Antibody Fv design against a Roizmanbacteria HPt domain-containing protein

Target, an HPt domain-containing protein from Candidatus Roizmanbacteria: MTFDIKEYKQSYLDSARLLVNKMKKILLLGPSIEEIKTFHRLAHSLKSQALVMGFQYIGLTGRALEAIFKELLDKKGIIKIDAENIDIYKKALKSVENSLDKIEKNDEEADLTETIKELEEIAGVPVLSLLKLKV

Starting Fv, numbered sequentially along each chain: VH: QVQLVQSGAEVAKPGTSVKLSCKASGYTSTRGRMQWVKQRPGQGLEWIGTIKQYNGDAGYAQKFQGKATLTADKSSKTVYMHLSSLASEDSAVYYCARLDFLGNIEFIYWGQGTSVTVSS VL: DIVMTQSHLSMSTSLGDPVSITCKASQDVDGILAWYQQKPGQSPRRLIYSAANRDIGVPDRFTGSGAGTDFTFTISSVQAEDLAVYYCQQYGWKPWTFGGGTKLEIK

Backbone model:
């Protein structure tokens, strides 16, 4: 890898924390359809920014959330967020926050495998198999 | 051993309907989804839709809206596809398939296919 | 809907030769792409998932590569049992869509 994450680290952290904070606020009270659309766009941004920086676990967490909320939007007419799944999404965002803190201190993201497994089961599309393991 | 067993061949008249089944045996995940795929003779594969087995929530490709209806019976591990208003273009082999995950590994299982022939 | 295009309906090759089949998506599929083999009278068999991962029991001569919208499936040394129709499929965004298929033939 030729990209030096230290050069862009603080800019990334500032942006990613803003995305996560907005996503958390949307989940506090059962989100409207417009808030679901916003969450979907924020999840896409979380994915894209993390992958550019080489943070695969955060990026794939964003991918799973993006897929989940895209499916919610595609169910036009009778769109309901899964109440039993909201706590799972909140836990996932907390895990991302903890990983951002680890990046700030150690230049290294956390292992979010269990978070991604949980989201993948809800999303119904593969996410974890996209992880490129460093062996 | 995990298997998907589909119901037998169907011969039907135009304008009628058929109901196909796909039963899982062996291990399955609690949040599993069943996929359905159509293949006309000598032609390619078309995804019809998916159903969440645990709650019956289904989604369809637009081409199959109103043509196919998916339902599930969780206790029997069986998924059904109802095809309505049959026409000659509905003559095909219909497959069910199930995608499961274990860590970063994906497993896919296919049924043997059910042939539907629409003729007068 | 994401259109998956395989530019060749058929390809001719000789036993032992390499062959590559291409697949183009109309938009980014996040690498969530599979390659299927289908022989007459049989169910589809997945060979590759997530663009490059071989399924269990799939010989090493089968490989997949690519990213974004452009994907390639390669058989490094074609065997007689490899004569089949090959389909690409994206399964990252619903509806899931297949390419039109490429039939592999022997000269």
């Amino acid at each position: 890898m030729t990209f030096d994450i230290k050069e862009y680290k603080q800019s990334y952290l500032d942006s990613a924390r803003l995305l996560v904070n907005k996503m958390k606020k949307i989940l506090l009270l059962g989100p409207s359809i417009e808030e679901i659309k916003t969450f979907h766009r924020l999840a896409h941004s979380l994915k894209s920014q993390a992958l550019v920086m080489g943070f695969q676990y955060i990026g794939l967490t964003g991918r799973a959330l993006e897929a989940i909320f895209k499916e919610l939007l595609d169910k036009k007419g009778i769109i309901k967020i899964d109440a039993e799944n909201i706590d799972i999404y909140k836990k996932a965002l907390k895990s991302v926050e903890n990983s951002l803190d680890k990046i700030e201190k150690n230049d290294e993201e956390a292992d979010l495998t269990e978070t991604i497994k949980e989201l993948e089961e809800i999303a119904g599309v593969p996410v974890l198999s996209l992880l490129k393991l460093k062996v | 051993q995990v298997q998907l067993v589909q119901s037998g061949a169907e011969v039907a008249k135009p304008g009628t309907s058929v109901k196909l089944s796909c039963k899982a045996s062996g291990y399955t995940s609690t949040r599993g989804r069943m996929q359905w795929v159509k293949q006309r003779p000598g032609q390619g594969l078309e995804w019809i839709g998916t159903i969440k087995q645990y709650n019956g929530d289904a989604g369809y490709a637009q081409k199959f809206q109103g043509k196919a209806t998916l339902t599930a019976d969780k206790s029997s591990k069986t998924v059904y596809m109802h095809l309505s208003s049959l026409a000659s273009e509905d003559s095909a082999v219909y497959y069910c398939a199930r995608l499961d995950f274990l860590g970063n590994i994906e497993f896919i299982y296919w049924g043997q296919g059910t042939s539907v022939t629409v003729s007068s | 809907d994401i259109v998956m295009t395989q530019s060749h309906l058929s390809m001719s090759t000789s036993l032992g030769d390499p062959v590559s089949i291409t697949c183009k998506a109309s938009q980014d599929v996040d690498g969530i792409l599979a390659w299927y083999q289908q022989k007459p009278g049989q169910s589809p068999r997945r060979l590759i998932y997530s663009a490059a991962n071989r399924d269990i029991g799939v010989p090493d001569r089968f490989t997949g590569s690519g990213a974004g919208t452009d994907f390639t499936f390669t058989i490094s040394s074609v065997q007689a049992e490899d004569l089949a129709v090959y389909y690409c499929q994206q399964y990252g965004w619903k509806p899931w869509t297949f390419g039109g298929g490429t039939k592999l033939e022997i000269k």

None of these binders was made or tested; all structures and binding effects were computed.

The first step was heavy S29N in CDR-H1, where serine had grazed target Glu121. Versus the working design (the best so far, here the starting Fv), it was predicted to bind worse. The variant could not be placed reliably on the target, leaving the cause unclear, and Ser29 stayed.

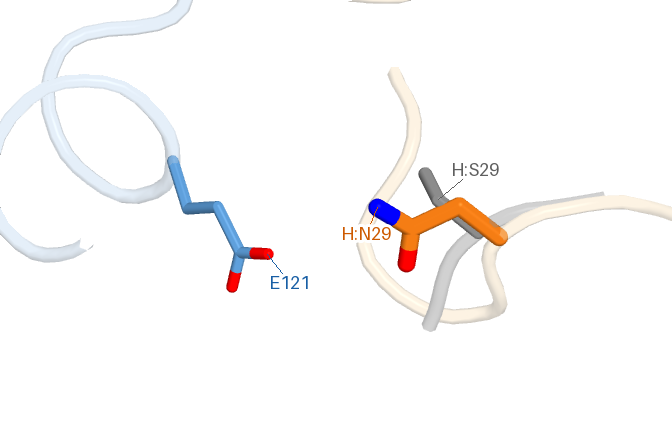
Heavy S29N near target Glu121, with the old side chain gray, the new one orange and target residues blue. Only one of the repeated predictions is pictured each time, with dashes for its possible hydrogen bonds; the discussion ignores those that don't recur across predictions.

Next came light G31K in CDR-L1, whose glycine had lightly touched target Leu130. The binder bearing it was expected to stick less well than the working design. Lysine also only brushed Leu130, while neighboring light Asp30 gained packing on Leu130 but lost its salt bridge to target Lys47. The long, positive side chain may have unsettled the loop, and the swap was dropped.

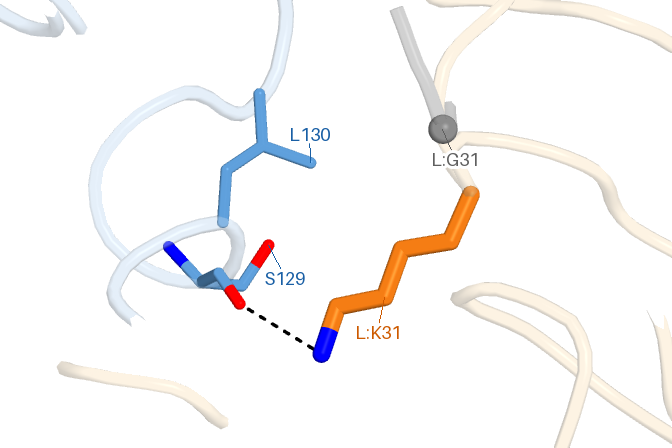
Light G31K with target Ser129 and Leu130.

Step three paired heavy N104F and I105E in CDR-H3. Asn104 had packed against target Leu128, and Ile105 had made no lasting contact. The pair improved predicted binding and entered the working design. Phe104 covered both Leu128 and Leu131, Glu105 formed a salt bridge with target Lys132, and light Tyr49 gained a hydrogen bond to that lysine. A ring against leucines and an acid beside a lysine were both plausible gains, so neither swap could claim the credit.

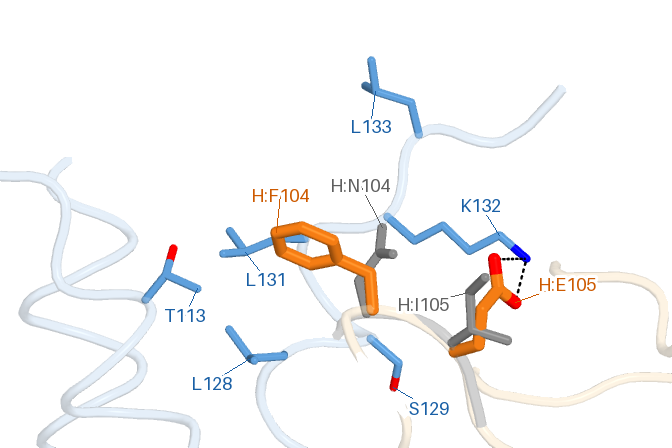
Heavy N104F and I105E with target Leu128, Leu131 and Lys132.

Step four combined heavy F104D with light W93Y in CDR-L3. Phe104 had rested on the two target leucines, and Trp93 on target Arg63, Glu66, Ala67 and Lys70. The variant's affinity was estimated to be far lower than the working design's. No dependable pose emerged, and both swaps were discarded. A charge facing leucines and a smaller ring on the helix were each possible causes.

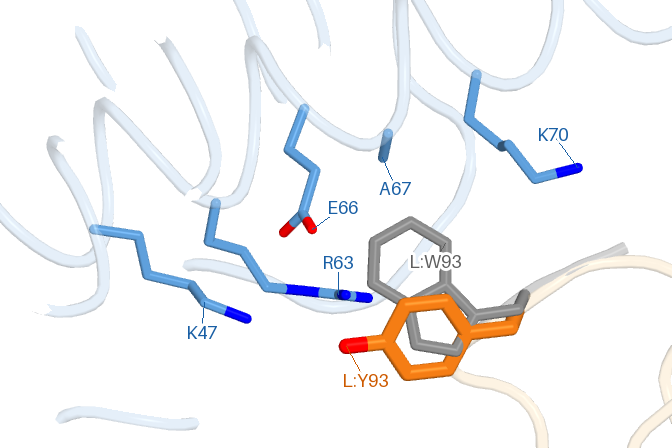
Light W93Y with target Arg63, Glu66, Ala67 and Lys70.

Step five made light W93Y alone, replacing the tryptophan that lay along the target helix from Arg63 to Lys70. The variant was modelled as a worse binder than the working design. Tyrosine merely skimmed Arg63, probably because one ring could not span the surface that tryptophan's two had covered. The milder loss suggested that heavy Asp104 had added to the damage in step four. Trp93 was retained.

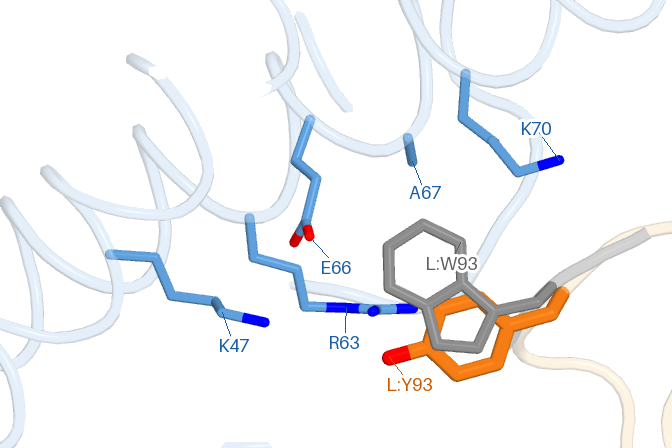
Light W93Y beside target Arg63, Glu66, Ala67 and Lys70.

Step six made heavy G103F and F104N. Gly103 had just reached target Leu128, while Phe104 had packed on Leu128 and Leu131. Versus the working design, the pair was predicted to bind far worse. Phe103 only grazed target Lys117 and Leu128, and Asn104 kept just faint contacts. Moving the ring one position along apparently did not replace its packing, and losing glycine may also have strained the loop. Neither swap was kept.

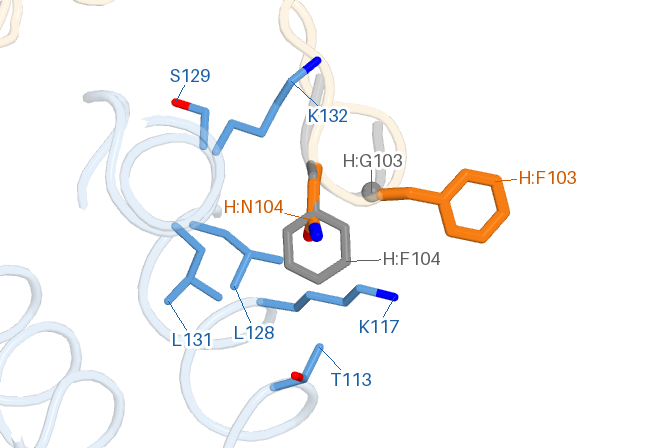
Heavy G103F and F104N with target Lys117, Leu128 and Leu131.

Step seven was light G92D in CDR-L3, where the glycine backbone had hydrogen-bonded to target Arg63. This binder was expected to hold the target less well than the working design. Aspartate formed a salt bridge with Arg63, but the backbone bond disappeared, as did light Trp93's packing on that arginine. The exposed charge pair apparently did not repay those losses, so glycine remained.

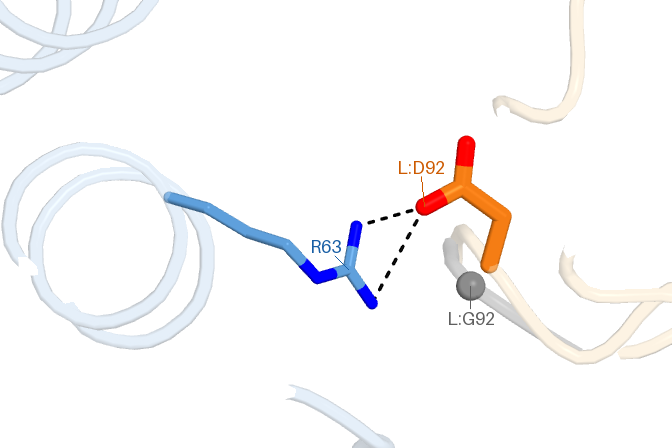
Light G92D with target Arg63.

Step eight, light W93M, returned to the tryptophan covering target Arg63, Glu66, Ala67 and Lys70. The swap weakened predicted binding and was set aside. Methionine found no stable contact, and light Gly92 lost its bond to Arg63. Together with the tyrosine result, this suggested that the site needed a broad, flat surface rather than just a hydrophobic side chain.

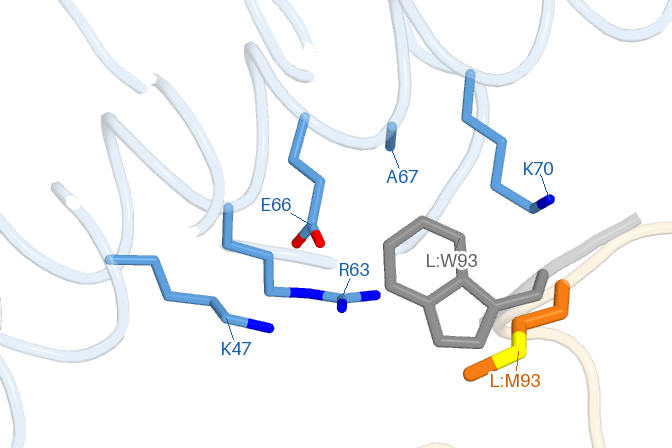
Light W93M with target Arg63, Glu66, Ala67 and Lys70.

Step nine was light K94W in CDR-L3. Lys94, initially salt-bridged to target Glu71, by now only brushed Glu71, Asp74 and Ala123 through Val125. The variant's affinity was estimated to be far higher than the working design's, and the swap was carried forward. Tryptophan packed on Glu71, Gly124 and Val125 and hydrogen-bonded to the Ala123 backbone. Its rigid ring probably filled the space between the target's helix and loop better than flexible lysine, outweighing two lost contacts with target Ser129.

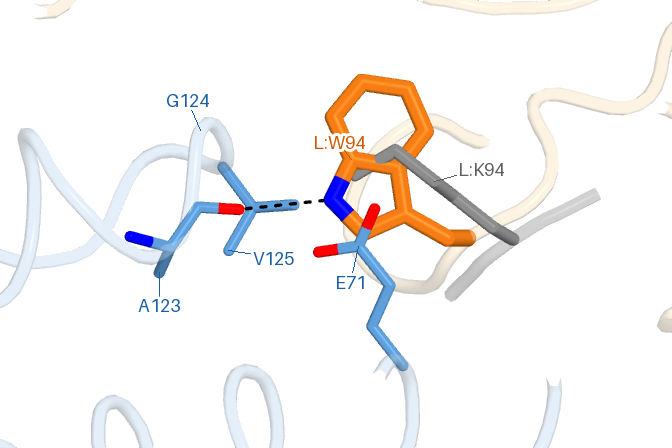
Light K94W with target Glu71, Ala123, Gly124 and Val125.

Step ten joined light Y49D and W94T. Framework Tyr49 had been in slight contact with target Lys132, and Trp94 had engaged Glu71 and Ala123 through Val125. The variant was modelled as a much worse binder than the working design and was dropped. It had no trustworthy pose. Threonine was probably too short to replace the ring, although Asp49 could also have contributed.

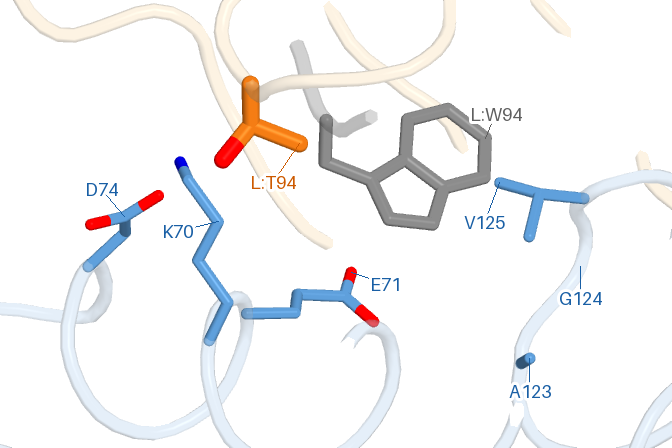
Light W94T, laid onto the earlier design's pose, with target Glu71, Ala123, Gly124 and Val125.

Step eleven made heavy Y54S in CDR-H2 and light Y49R. Heavy Tyr54 had skimmed target Asp82, Glu84 and Asn85, and light Tyr49 had skimmed Lys132. Versus the working design, the pair was predicted to bind better, and both swaps were adopted. Neither new residue touched the target consistently. Elsewhere, heavy Arg31 gained a salt bridge to target Glu121, heavy Arg33 bonded to the Ile78 backbone, and heavy Asp57 packed on Lys80. Heavy Arg33 lost its bonds to Glu71 and Ala123, and heavy Glu105 its bridge to Lys132. The benefit seemed indirect and could not be assigned to either swap.

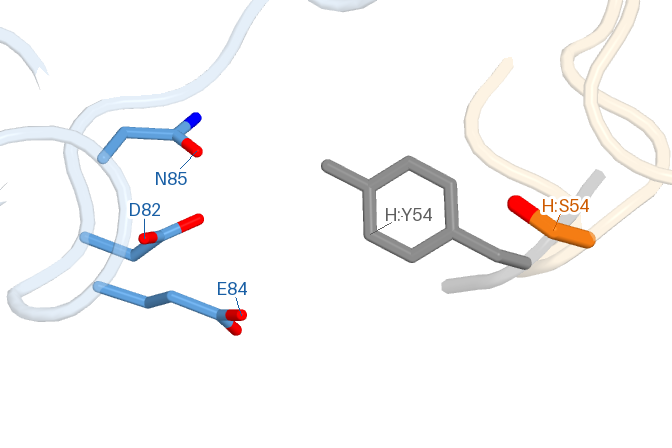
Heavy Y54S with target Asp82, Glu84 and Asn85.

Step twelve combined light I32L in CDR-L1 with light G92D. Ile32 had packed on target Arg63, Pro126 and Leu130, and Gly92 had bonded to Arg63 through its backbone. The resulting binder was expected to stick far less well than the working design. Leucine missed Pro126, aspartate again bridged to Arg63, and the pose shifted, costing heavy-chain contacts with target Ile78 and Lys80. Leucine's different branching may have compounded the penalty already seen for Asp92. Neither swap stayed.

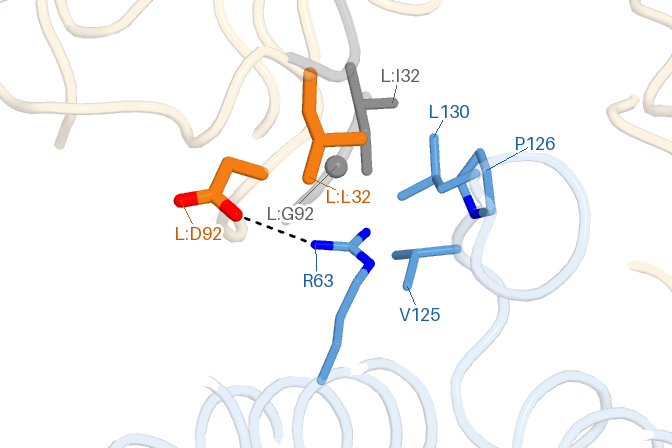
Light I32L and G92D with target Arg63, Pro126 and Leu130.

Step thirteen made heavy F104Y and light Y91M in CDR-L3. Phe104 had been lying against target Thr113, Leu128 and Leu131, and Tyr91 against Pro126. The pair had little effect on predicted binding, so the working design stood. Tyr104 preserved the packing, reached target Leu133 and hydrogen-bonded to Thr113, whereas Met91 only grazed Pro126 and nearby residues. A gain at one site may have offset a loss at the other.

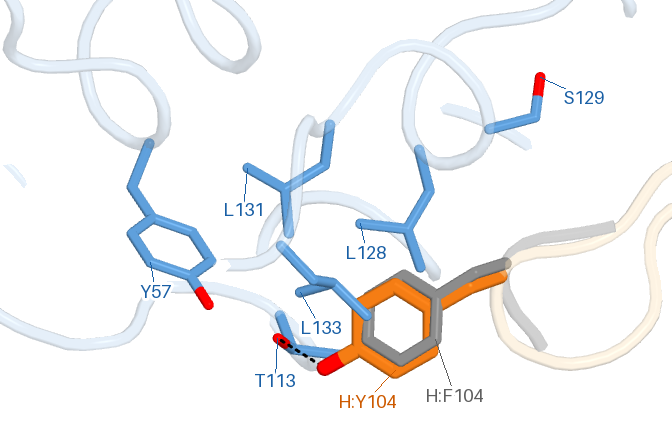
Heavy F104Y with target Thr113, Leu128, Leu131 and Leu133.

Step fourteen paired heavy R31K in CDR-H1 with heavy F101H in CDR-H3. Arg31 had formed a salt bridge with target Glu121, and Phe101 had covered Glu120, Gly124, Val125 and Pro126. The variant's affinity was estimated to be lower than the working design's. Lysine still packed on Glu121 but made no bridge, and histidine touched only Glu120. The smaller, more polar ring probably suited the nonpolar loop poorly, though either swap could have been responsible. Both were dropped.

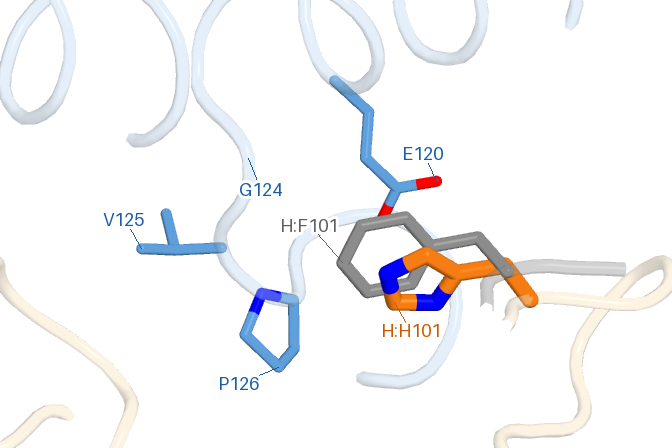
Heavy F101H with target Glu120, Gly124, Val125 and Pro126.

Step fifteen was light W94K, at the tryptophan contacting target Glu71, Ile78 and Ala123 through Val125. The variant was modelled as a far worse binder than the working design, and Trp94 stayed. Lysine made a salt bridge to Glu71 and kept the Ala123 bond and Val125 contact, but lost Ile78 and Gly124. Heavy-chain contacts with Ile78 and Lys80 also vanished. Filling this space evidently mattered more than pairing with its charge.

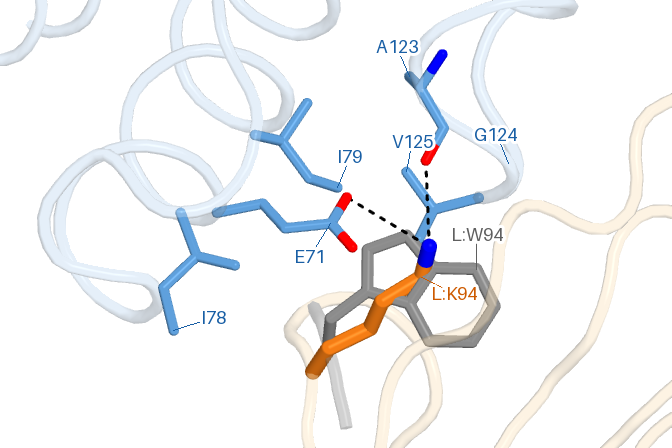
Light W94K with target Glu71, Ile78, Ala123, Gly124 and Val125.

Step sixteen made light Y91F and G92W. Tyr91 had packed on target Pro126, and the Gly92 backbone had bonded to Arg63. Versus the working design, the pair was predicted to bind much worse and was discarded. Phe91 still met Pro126, but Trp92 lost the backbone bond and lay on target Glu66 and Ala67, the surface light Trp93 had been using. Heavy-chain contacts with Ile78 and Lys80 were lost too. Crowding at position 92 was the likelier cause, though it was not isolated.

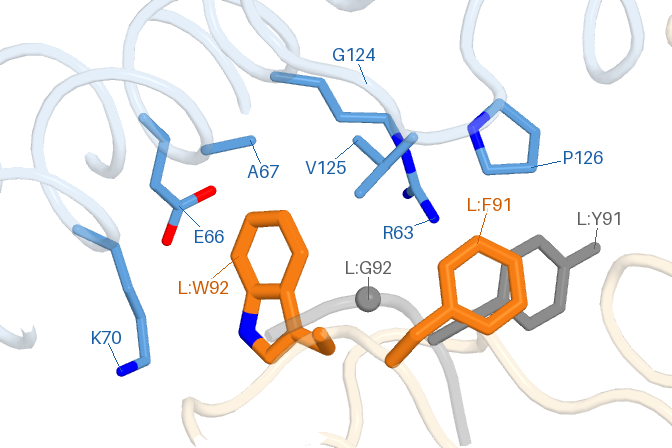
Light Y91F and G92W, with the old binder laid onto the new pose, beside target Arg63, Glu66, Ala67 and Pro126.

Step seventeen combined light G92A and W94Y. Gly92 had bonded to target Arg63, and Trp94 had sat among Glu71, Ile78 and Ala123 through Val125. This binder was expected to stick about as well as the working design, which was left unchanged. Alanine preserved the backbone bond. Tyrosine lost Ile78 but packed on Glu71, Gly124 and Val125 and hydrogen-bonded to Lys70 and the Gly124 backbone. A small residue at 92 and an aromatic one at 94 seemed sufficient, at least together.

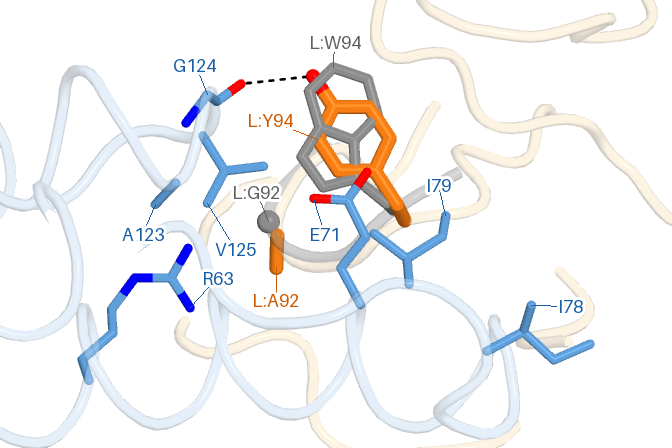
Light G92A and W94Y with target Arg63, Glu71, Ile78, Gly124 and Val125.

The best design overall came from step eleven and carried heavy Y54S, N104F and I105E with light Y49R and K94W. It was predicted to bind far better than the starting Fv, with a confidently modelled interface.

Final Fv: VH: QVQLVQSGAEVAKPGTSVKLSCKASGYTSTRGRMQWVKQRPGQGLEWIGTIKQSNGDAGYAQKFQGKATLTADKSSKTVYMHLSSLASEDSAVYYCARLDFLGFEEFIYWGQGTSVTVSS VL: DIVMTQSHLSMSTSLGDPVSITCKASQDVDGILAWYQQKPGQSPRRLIRSAANRDIGVPDRFTGSGAGTDFTFTISSVQAEDLAVYYCQQYGWWPWTFGGGTKLEIK

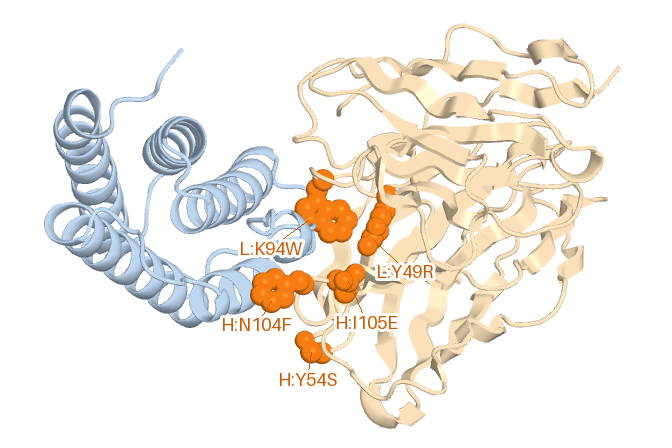
The whole final complex, with the target pale blue, the binder pale orange and side chains that differ from the start as orange spheres.

Overall, the predictions favored aromatic packing from the two CDR3 loops. The clearest preferences were for a large ring at light 94, between target Glu71, Ile78 and the Gly124–Val125 loop, and for tryptophan at light 93, along the Glu66–Lys70 helix. Evidence from paired swaps supported phenylalanine or tyrosine at heavy 104 against target Leu128 and Leu131, and keeping heavy Phe101, light Ile32 and light Tyr91 around Pro126. Light 92 was best left small, with its backbone bonded to target Arg63. At the edges, the favored model held salt bridges from heavy Arg31 to target Glu121, heavy Asp57 to Lys80, and light Asp30 to Lys47 and Arg63.

The predictions argued against trading packing or backbone bonds for a new salt bridge, as with light Asp92 and Lys94. They also disfavored bulky replacements for light Gly31, light Gly92 or heavy Gly103, asparagine at heavy 29, and small polar residues in place of the rings at heavy 104 and light 94.